Researcher: The target is the gig2-like protein DreN from Otomorpha, with this sequence: MPIQFSGWQTYCDKSKHLKPGQQPKKSHGYIMFHGTHKTNASAIISSGFKPSAGGKLGPGVYCSRDMNKAMSYPLLCAPNDRVVFKLRVRVGKVKRIDSQSMNLQTTWHQHGYDTAWLPATVGLEEDCVWDPKRLTVIGIAHCTDTSTKSSLQSLIMQKGQLQKQDGKNLSQCKVCDQQTLDKHTVEKCWSCKAYICPFMDKHVCHKS

The starting minibinder is: GLKEKLEKLLKDFEKDIKKAKTDEEALRILEAYYKIYEKMVKPYKKDPEKLHIIRKYLFLMMNAWLKQLEEIEERQ

The two are predicted to dock like this:
């Protein structure tokens, strides 16, 4: 069975998908989810996320590790108007905000952190990312309006094609052979040890 | 207080949602409770701590709704 690989997501997702309470590794990319009103969704895909002015962890883009938790965002969004994005999130330097670090609850970024993580012990577990450029929309995890879902999926694909056409100062990725504006991060698959990158079309994991 | 109101709302929803026999009926029940949530959220729009508590209970309500959709599907 071929594995759909996008970003840090592989059939080995268990290592790239954060479990409840799991400490994210510095600078790794993880699959997360974000709920938004369907009227905002196309702009997010085209132009990127607009950080929240504030929340429990202060300004930033709020993500959930669990798709069902993302269904609780936005608070004033009717269920049929909600779109849940599947994201690749490069977390950078992560600060755990628990009972011993509440003094950094809204100031973690000023102290050099790129992402704040609120564990379930002190609230509804969530991650807050300061810089919207760390988040990439890679799919639609939930959208009940079929027409909206199809339109957004097409826009995600178009965004990828436009990026390929922009870069005349490209480097070629040794793993996926795509020409890229930025050097791809290359890692070994934890299961089969083959080199993978976040922009491979697919990765077929063979046990060695 | 707010938590007690949210707990009652959740219990009422859990009772009502189990009566739903179709996806359309389940959605209609959820939409009715969302209108109650909208009114409840308005006083706290600038209170991140209370909004976080409200979101926790909305998440619990969504889980109960999704569970009922699965039970409806299994019967069909």
């Amino acid at each position: 069975m071929p594995i759909q690989f996008s970003g840090w997501q592989t059939y080995c997702d268990k290592s790239k998908h954060l479990k409840p309470g799991q400490q994210p590794k510095k600078s790794h990319g993880y699959i997360m989810f974000h709920g938004t009103h369907k009227t905002n969704a196309s702009a997010i895909i085209s132009s990127g996320f607009k950080p929240s002015a504030g929340g429990k962890l202060g300004p930033g883009v709020y993500c959930s590790r669990d798709m069902n938790k993302a269904m609780s965002y936005p608070l004033l969004c009717a269920p049929n108007d909600r779109v849940v994005f599947k994201l690749r999130v490069r977390v950078g330097k992560v600060k755990r905000i628990d009972s011993q670090s509440m003094n950094l609850q809204t100031t973690w970024h000023q102290h050099g952190y790129d992402t704040a993580w609120l564990p379930a012990t002190v609230g509804l577990e969530e991650d807050c990312v300061w810089d919207p450029k760390r988040l990439t929309v890679i799919g639609i995890a939930h959208c009940t309006d079929t027409s909206t879902k199809s339109s957004l999926q097409s826009l995600i694909m178009q965004k990828g094609q436009l990026q390929k056409q922009d870069g005349k100062n490209l480097s070629q990725c040794k793993v996926c052979d795509q020409q890229t504006l930025d050097k791809h991060t290359v890692e070994k698959c934890w299961s089969c040890k083959a080199y993978i990158c976040p922009f491979m079309d697919k990765h077929v994991c063979h046990k060695s | 207080g707010l938590k007690e109101k949210l707990e009652k709302l959740l219990k009422d929803f859990e009772k009502d949602i189990k009566k739903a026999k179709t996806d359309e009926e389940a959605l209609r029940i959820l939409e009715a409770y969302y209108k109650i949530y909208e009114k409840m959220v308005k006083p706290y729009k600038k209170d991140p701590e209370k909004l976080h508590i409200i979101r926790k209970y909305l998440f619990l309500m969504m889980n109960a709704w999704l569970k009922q959709l699965e039970e409806i599907e299994e019967r069909q």

Modeller: All structures and binding effects here are predicted, and none is measured.

Researcher: Does p.Tyr34His, in the binder's second helix, damage binding to the target?

Modeller: It does; predicted binding suffers, so the starting design remains the incumbent. Tyr34 rests against the target's Cys77 and Pro79 and hydrogen-bonds to its Arg82. With histidine, the binder cannot be placed reliably, so its new contacts are unknown. A smaller, more polar ring may be a poor cover for this nonpolar patch.

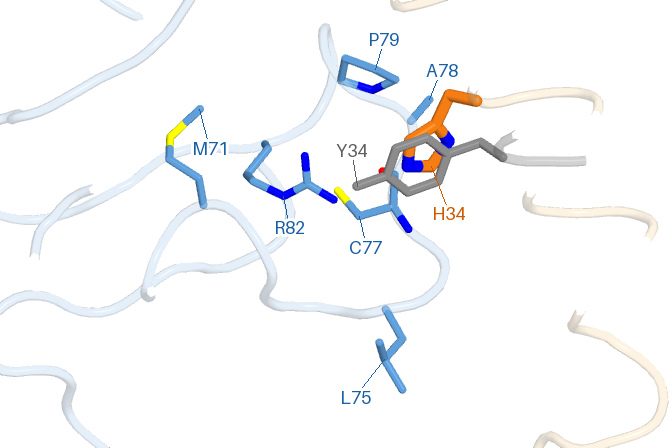
The p.Tyr34His site is shown with the old side chain in gray, the new one in orange and target residues, including Cys77, Pro79 and Arg82, in blue. Only one of the repeated predictions is pictured each time, with dashes for its possible hydrogen bonds; a bond that most other predictions lack is treated as absent in the text.

Researcher: How is binding affected by p.Arg55Phe, in the third helix?

Modeller: Negatively, and by a large predicted margin. The binder's Arg55 hydrogen-bonds to the target's Ser72, forms a salt bridge with its Glu126 and lies along its Tyr73, Leu75 and Leu124. Phenylalanine can supply neither polar interaction, which may be why no dependable complex emerges.

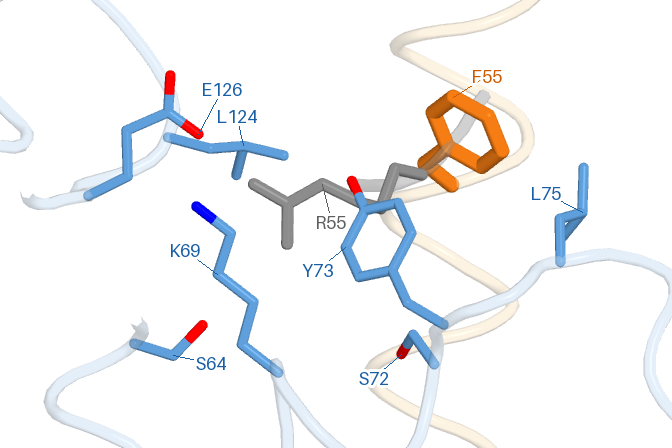
This view shows p.Arg55Phe among target residues Ser72, Tyr73, Leu75, Leu124 and Glu126.

Researcher: Is the p.Phe59Tyr variant predicted to improve on the incumbent?

Modeller: Yes, it is an improvement and becomes the incumbent. The ring, on the third helix, keeps touching the target's Asn68 and Lys69 but leaves its Leu124. Elsewhere, the binder's Glu31, Lys45 and Ile54 meet the target's Pro79, Leu76 and Leu75 respectively, while the binder's Glu38, Val41 and Pro48 lose contacts. The added hydroxyl plausibly suits these polar neighbours, though the wider rearrangement may also contribute.

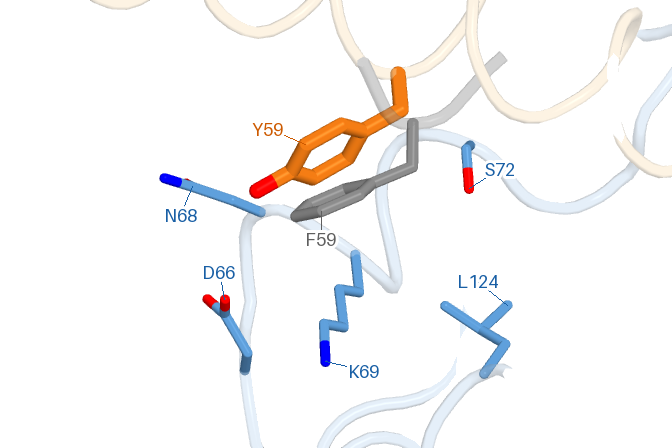
Target residues Asp66, Asn68, Lys69 and Leu124 are drawn around p.Phe59Tyr.

Researcher: With Tyr59 carried forward, assess whether p.Arg55Val damages binding.

Modeller: It does; modelled binding suffers badly. In the incumbent, Arg55 hydrogen-bonds to the backbone of the target's Ser72 and leans on its Tyr73 and Leu75. The variant has no trustworthy placement. Valine is short and its side chain cannot donate a hydrogen bond, so, taken with phenylalanine, it suggests that greasy contact alone is insufficient here.

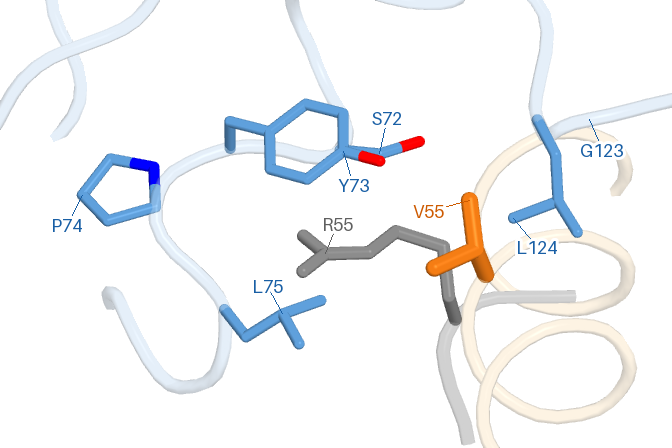
The p.Arg55Val mutation appears beside target residues Ser72, Tyr73 and Leu75.

Researcher: What does p.Met62Gly do to binding?

Modeller: It is predicted to weaken it greatly. Met62 extends from the binder's third helix to the target's helical Met71, pairing two flexible, nonpolar side chains. Glycine removes that side chain and tends to loosen helices. Either effect could matter, and the variant's structure is too uncertain to separate them.

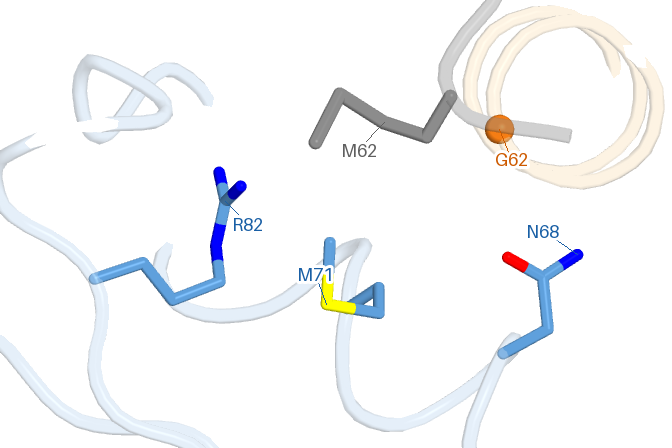
Target residues Asn68, Met71 and Arg82 frame p.Met62Gly.

Researcher: Would p.Leu58Trp be expected to beat the incumbent?

Modeller: No, it is a long step backward. Leu58, on the binder's third helix, sits against the target's Ser72 and Leu75. Tryptophan keeps the first contact and loses the second, and the binder's Arg55 no longer nestles against that serine. The bulky ring seems to fit poorly and to disturb its neighbour.

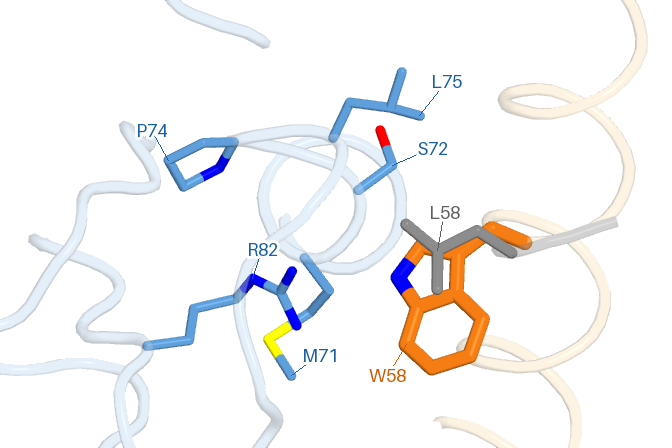
This close-up shows p.Leu58Trp with target residues Met71, Ser72, Pro74 and Leu75.

Researcher: Does p.Leu58Tyr damage binding?

Modeller: It does; computed binding falls sharply. The complex is too uncertain to show what replaces leucine's contacts with the target's Ser72 and Leu75. Two aromatic replacements now fare poorly, suggesting that this spot prefers a compact, branched shape to a broad, flat ring.

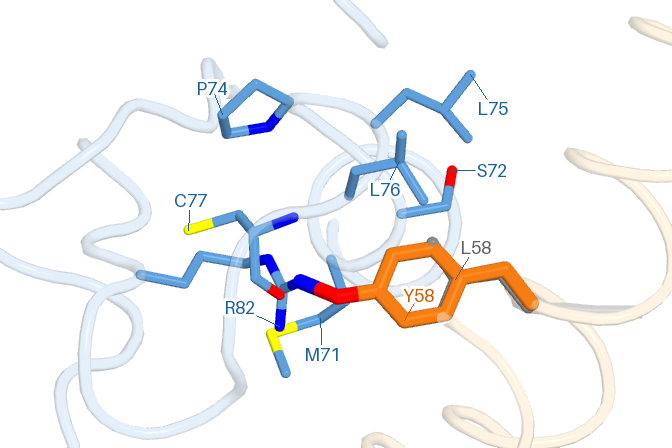
The p.Leu58Tyr site is drawn with target residues Ser72, Pro74, Leu75 and Arg82.

Researcher: Back on the second helix, how is binding affected by p.Leu30Tyr?

Modeller: Very negatively, in the prediction. The binder's Leu30 touches the target's Pro79, and with tyrosine no clear binding arrangement appears. Aromatic rings often stack well on proline, but only given room, and the larger side chain may hold the helix away from the target.

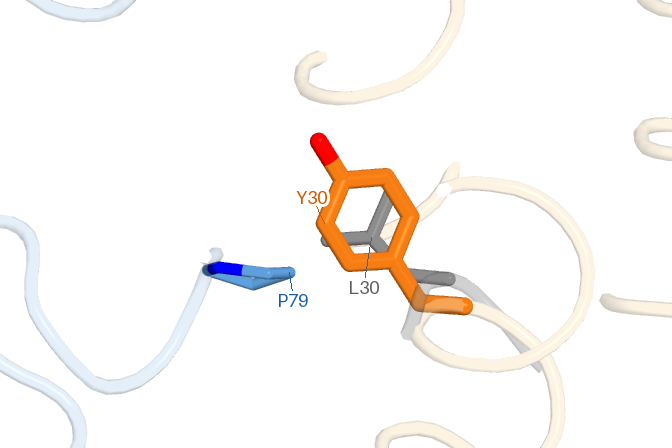
The target's Pro79 is shown next to p.Leu30Tyr.

Researcher: Is p.Asn63Ser, in the third helix, a predicted improvement on the incumbent?

Modeller: Yes, an improvement, and it joins Tyr59 in the new incumbent. Asparagine both presses against and hydrogen-bonds to the target's Asn68, whereas serine keeps just the bond. The binder's Tyr59 gains a hydrogen bond to target Asp66 and its Met62 reaches target Arg82, although its Leu66 leaves target Met71. A shorter polar side chain may let the helix settle more favorably.

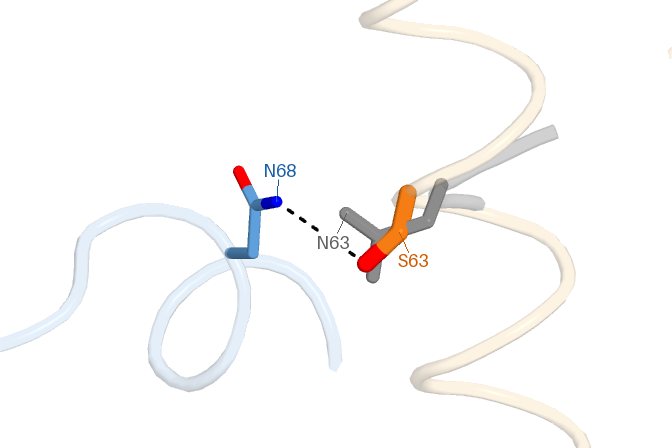
The p.Asn63Ser mutation is pictured with the target's Asn68.

Researcher: Assess whether p.Leu27Asn harms binding in that design.

Modeller: It does; predicted binding suffers severely. Leu27, on the binder's second helix, contacts Thr144 in a target loop. Asparagine is similar in size but polar, and is less comfortable in a helix. Lost nonpolar contact is a reasonable explanation, though the variant's position on the target is unresolved.

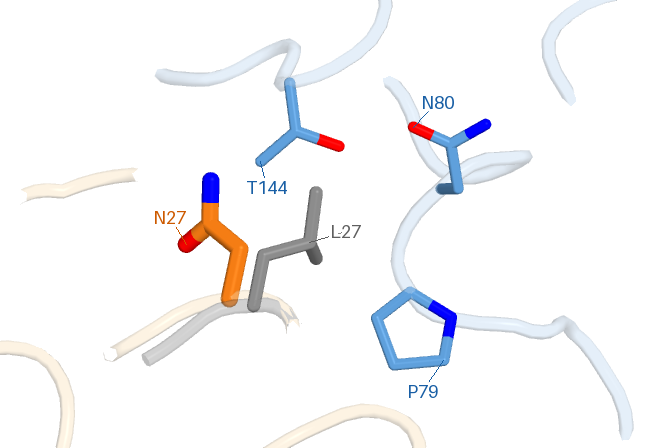
Target residues Pro79, Asn80 and Thr144 accompany p.Leu27Asn.

Researcher: How does binding respond to p.Leu58Ser?

Modeller: Negatively, with a large computed drop and no credible bound structure. Serine is probably too small and polar to fill leucine's place against the target's Ser72 and Leu75. Alongside tryptophan and tyrosine, this points to a site that needs a nonpolar side chain of medium size.

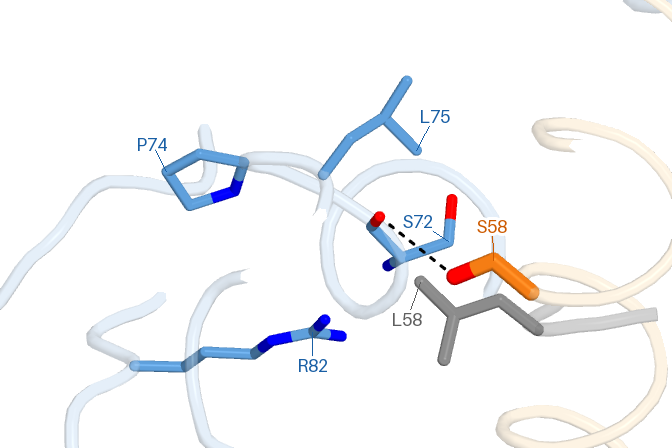
This view places p.Leu58Ser beside target residues Ser72, Pro74 and Leu75.

Researcher: Is the p.Tyr59Gln variant expected to bind better than the incumbent?

Modeller: No, they are roughly equal in the prediction, so Tyr59 stays. Tyrosine hydrogen-bonds to the target's Asp66 and lies against its Asn68 and Lys69, while glutamine only grazes those last two and Ser72. The binder's Ser63 also loses its bond to target Asn68, and its His52 gains contact with target Leu124. These contacts do not readily explain the tie, though a neutral polar group may be enough here.

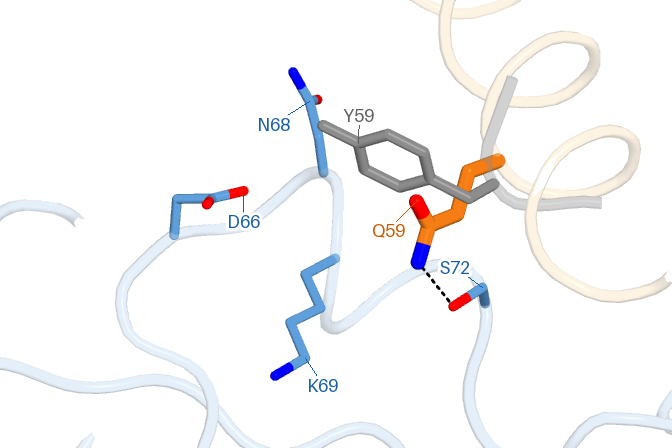
Target residues Asp66, Asn68, Lys69 and Ser72 surround p.Tyr59Gln.

Researcher: Does p.Tyr34Met damage binding?

Modeller: It doesn't; modelled binding is about level, and the incumbent keeps Tyr34. Here tyrosine spans the target's Cys77, Ala78 and Pro79 and hydrogen-bonds to the Cys77 backbone. Methionine retains only the proline contact, but the binder's Glu38 picks up a bond to that backbone and touches target Leu76, while its His52 meets target Gly123. Given the histidine result, nonpolar coverage may matter more at this position than a ring.

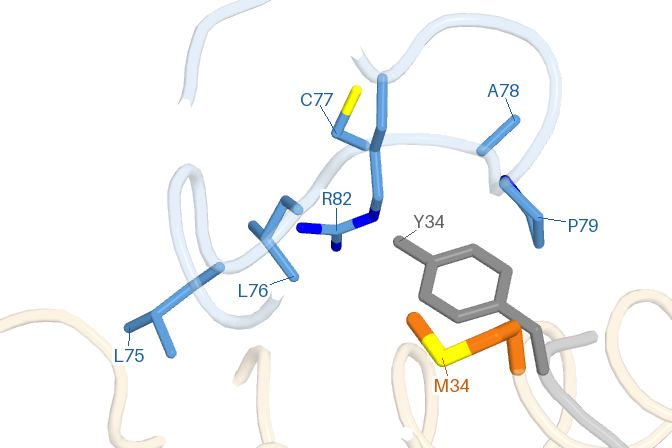
The p.Tyr34Met site appears with target residues Leu76, Cys77, Ala78 and Pro79.

Researcher: How is binding affected by p.Arg55Phe now that the binder carries Tyr59 and Ser63?

Modeller: Negatively again, and the predicted loss is large. The incumbent's Arg55 still bonds to the backbone of target Ser72 and touches target Tyr73 and Leu75, while the variant cannot be positioned with any certainty. Arginine has no salt bridge in this design, so its value probably lies more in its reach and hydrogen bonding.

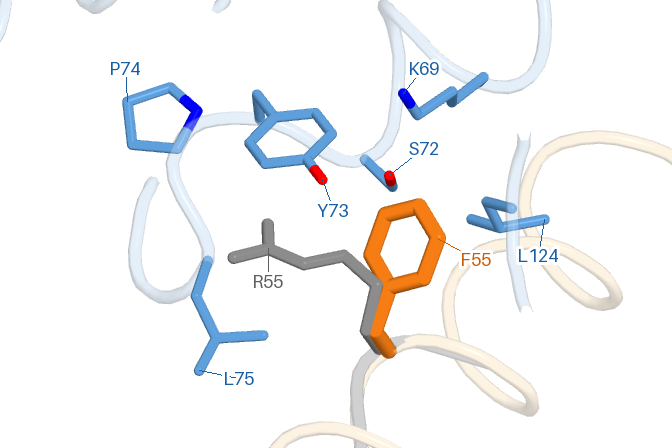
The p.Arg55Phe variant is laid onto the earlier design's pose, near target residues Ser72, Tyr73 and Leu75.

Researcher: Does p.Ser63Pro come out ahead of the incumbent?

Modeller: No, it is predicted to be a major step backward, with no reliable arrangement on the target. Proline cannot reproduce serine's hydrogen bond to the target's Asn68. It also lacks the backbone hydrogen that a helix relies on, so it may distort the binder's third helix, which carries much of the interface.

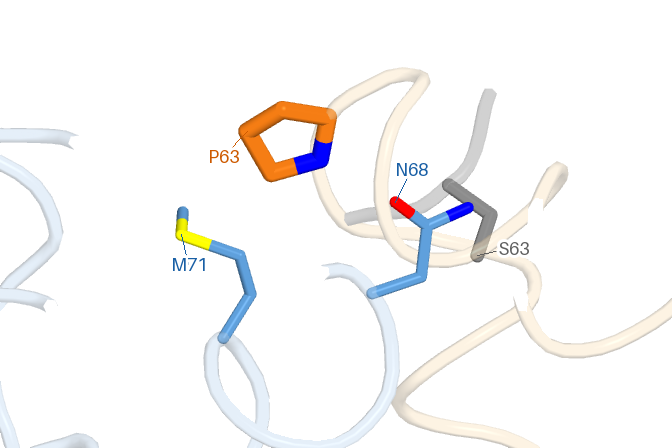
The p.Ser63Pro variant is overlaid on the earlier design's pose, with target residues Asn68 and Met71.

Researcher: Assess whether p.Tyr59Lys damages binding.

Modeller: It does; computed binding suffers. Lysine keeps contact with the target's Asn68 but loses tyrosine's hold on its Asp66 and Lys69. The binder's Met62 leaves target Arg82 and its Ser63 loses the bond to target Asn68, though its Leu66 regains target Met71. Since neutral glutamine is tolerated, a positive charge near the target's Lys69 may be the problem.

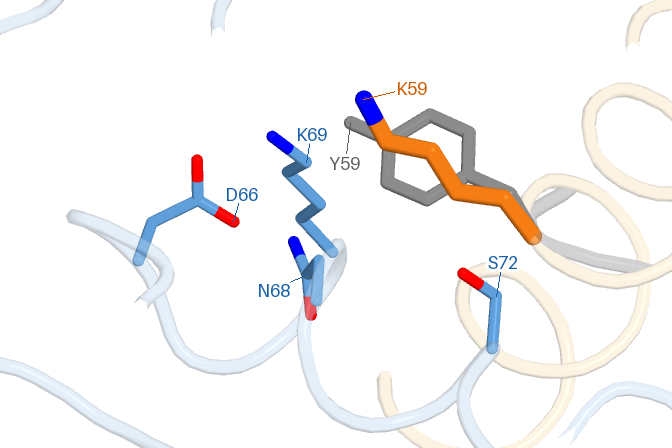
This close-up shows p.Tyr59Lys among target residues Asp66, Asn68 and Lys69.

Researcher: What effect does p.Leu30Ala have on binding?

Modeller: A strongly positive one in the prediction, making this variant the incumbent. Alanine still touches the target's Pro79. The binder's Leu27 now reaches target Pro79 and Asn80, and its Glu31 hydrogen-bonds to the backbone of that asparagine. Trimming the side chain seems to let the second helix approach more closely, which also fits the poor result with tyrosine.

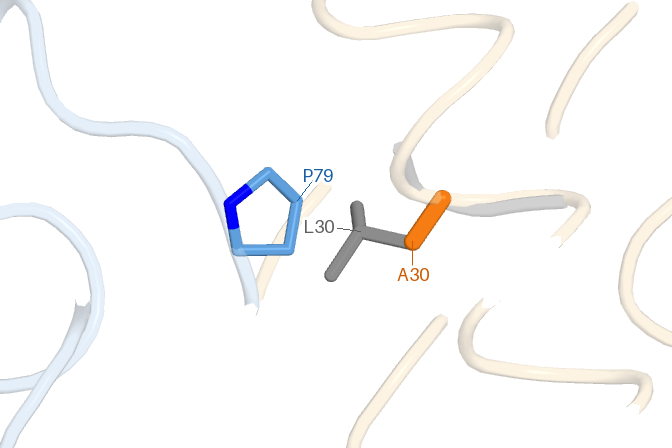
For p.Leu30Ala, the old binder is laid onto the new pose beside the target's Pro79.

Researcher: Is p.Glu31Val predicted to improve on that incumbent?

Modeller: No, it is a large step backward. Glu31, on the binder's second helix, rests against the target's Pro79 and bonds to its Asn80 backbone. Valine is shorter, cannot make that side-chain bond and is less suited to a helix. Any of these could contribute, as the variant's placement remains doubtful.

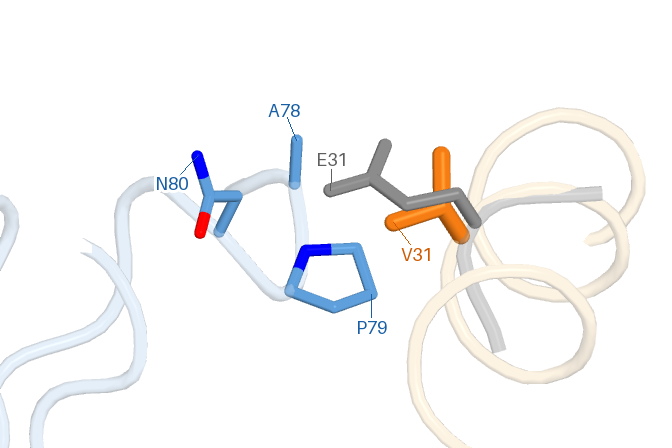
The p.Glu31Val variant is superposed on the earlier design's pose, with target residues Ala78, Pro79 and Asn80.

Researcher: Which design is best overall?

Modeller: It is p.Leu30Ala+p.Phe59Tyr+p.Asn63Ser, which is predicted to bind far better than the start and has a confidently modelled interface. Its sequence is: GLKEKLEKLLKDFEKDIKKAKTDEEALRIAEAYYKIYEKMVKPYKKDPEKLHIIRKYLYLMMSAWLKQLEEIEERQ

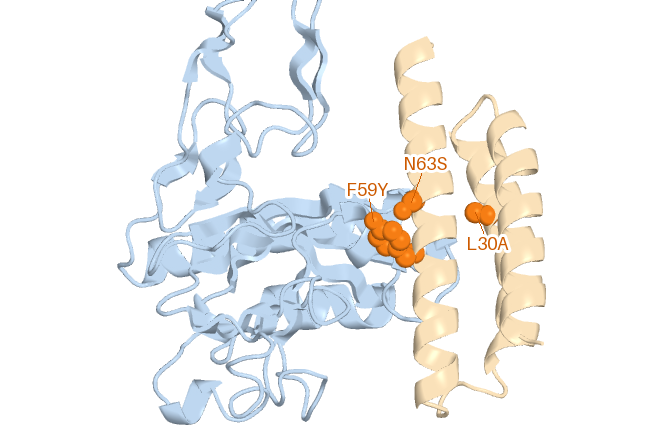
The whole final complex shows the target in pale blue and the binder in pale orange, with side chains that differ from the start as orange spheres.

Researcher: What does this target want from a binder?

Modeller: The predictions favor two helices covering the target from Asp66 to Arg82 and reaching its His142 and Thr144. On the binder's second helix, they favor surrounding target Pro79 with a nonpolar Leu27, a small Ala30, a hydrogen-bonding Glu31 and tyrosine or methionine at 34.

On the third helix, they favor Arg55 bonding to the backbone of target Ser72, a medium-sized Leu58 against target Leu75, and Met62 against target Met71. Near target Asn68, neutral polar side chains do best: tyrosine or glutamine at binder position 59 and serine at 63. The binder's Tyr37, Lys45, Ile54, Trp65 and Leu66 also make contact, but no variant tests them.

In the binder, the predictions argue against bulk at 30, aromatic rings or serine at 58, nonpolar replacements at 31 and 55, asparagine at 27, histidine at 34, lysine at 59, and the helix breakers glycine at 62 and proline at 63.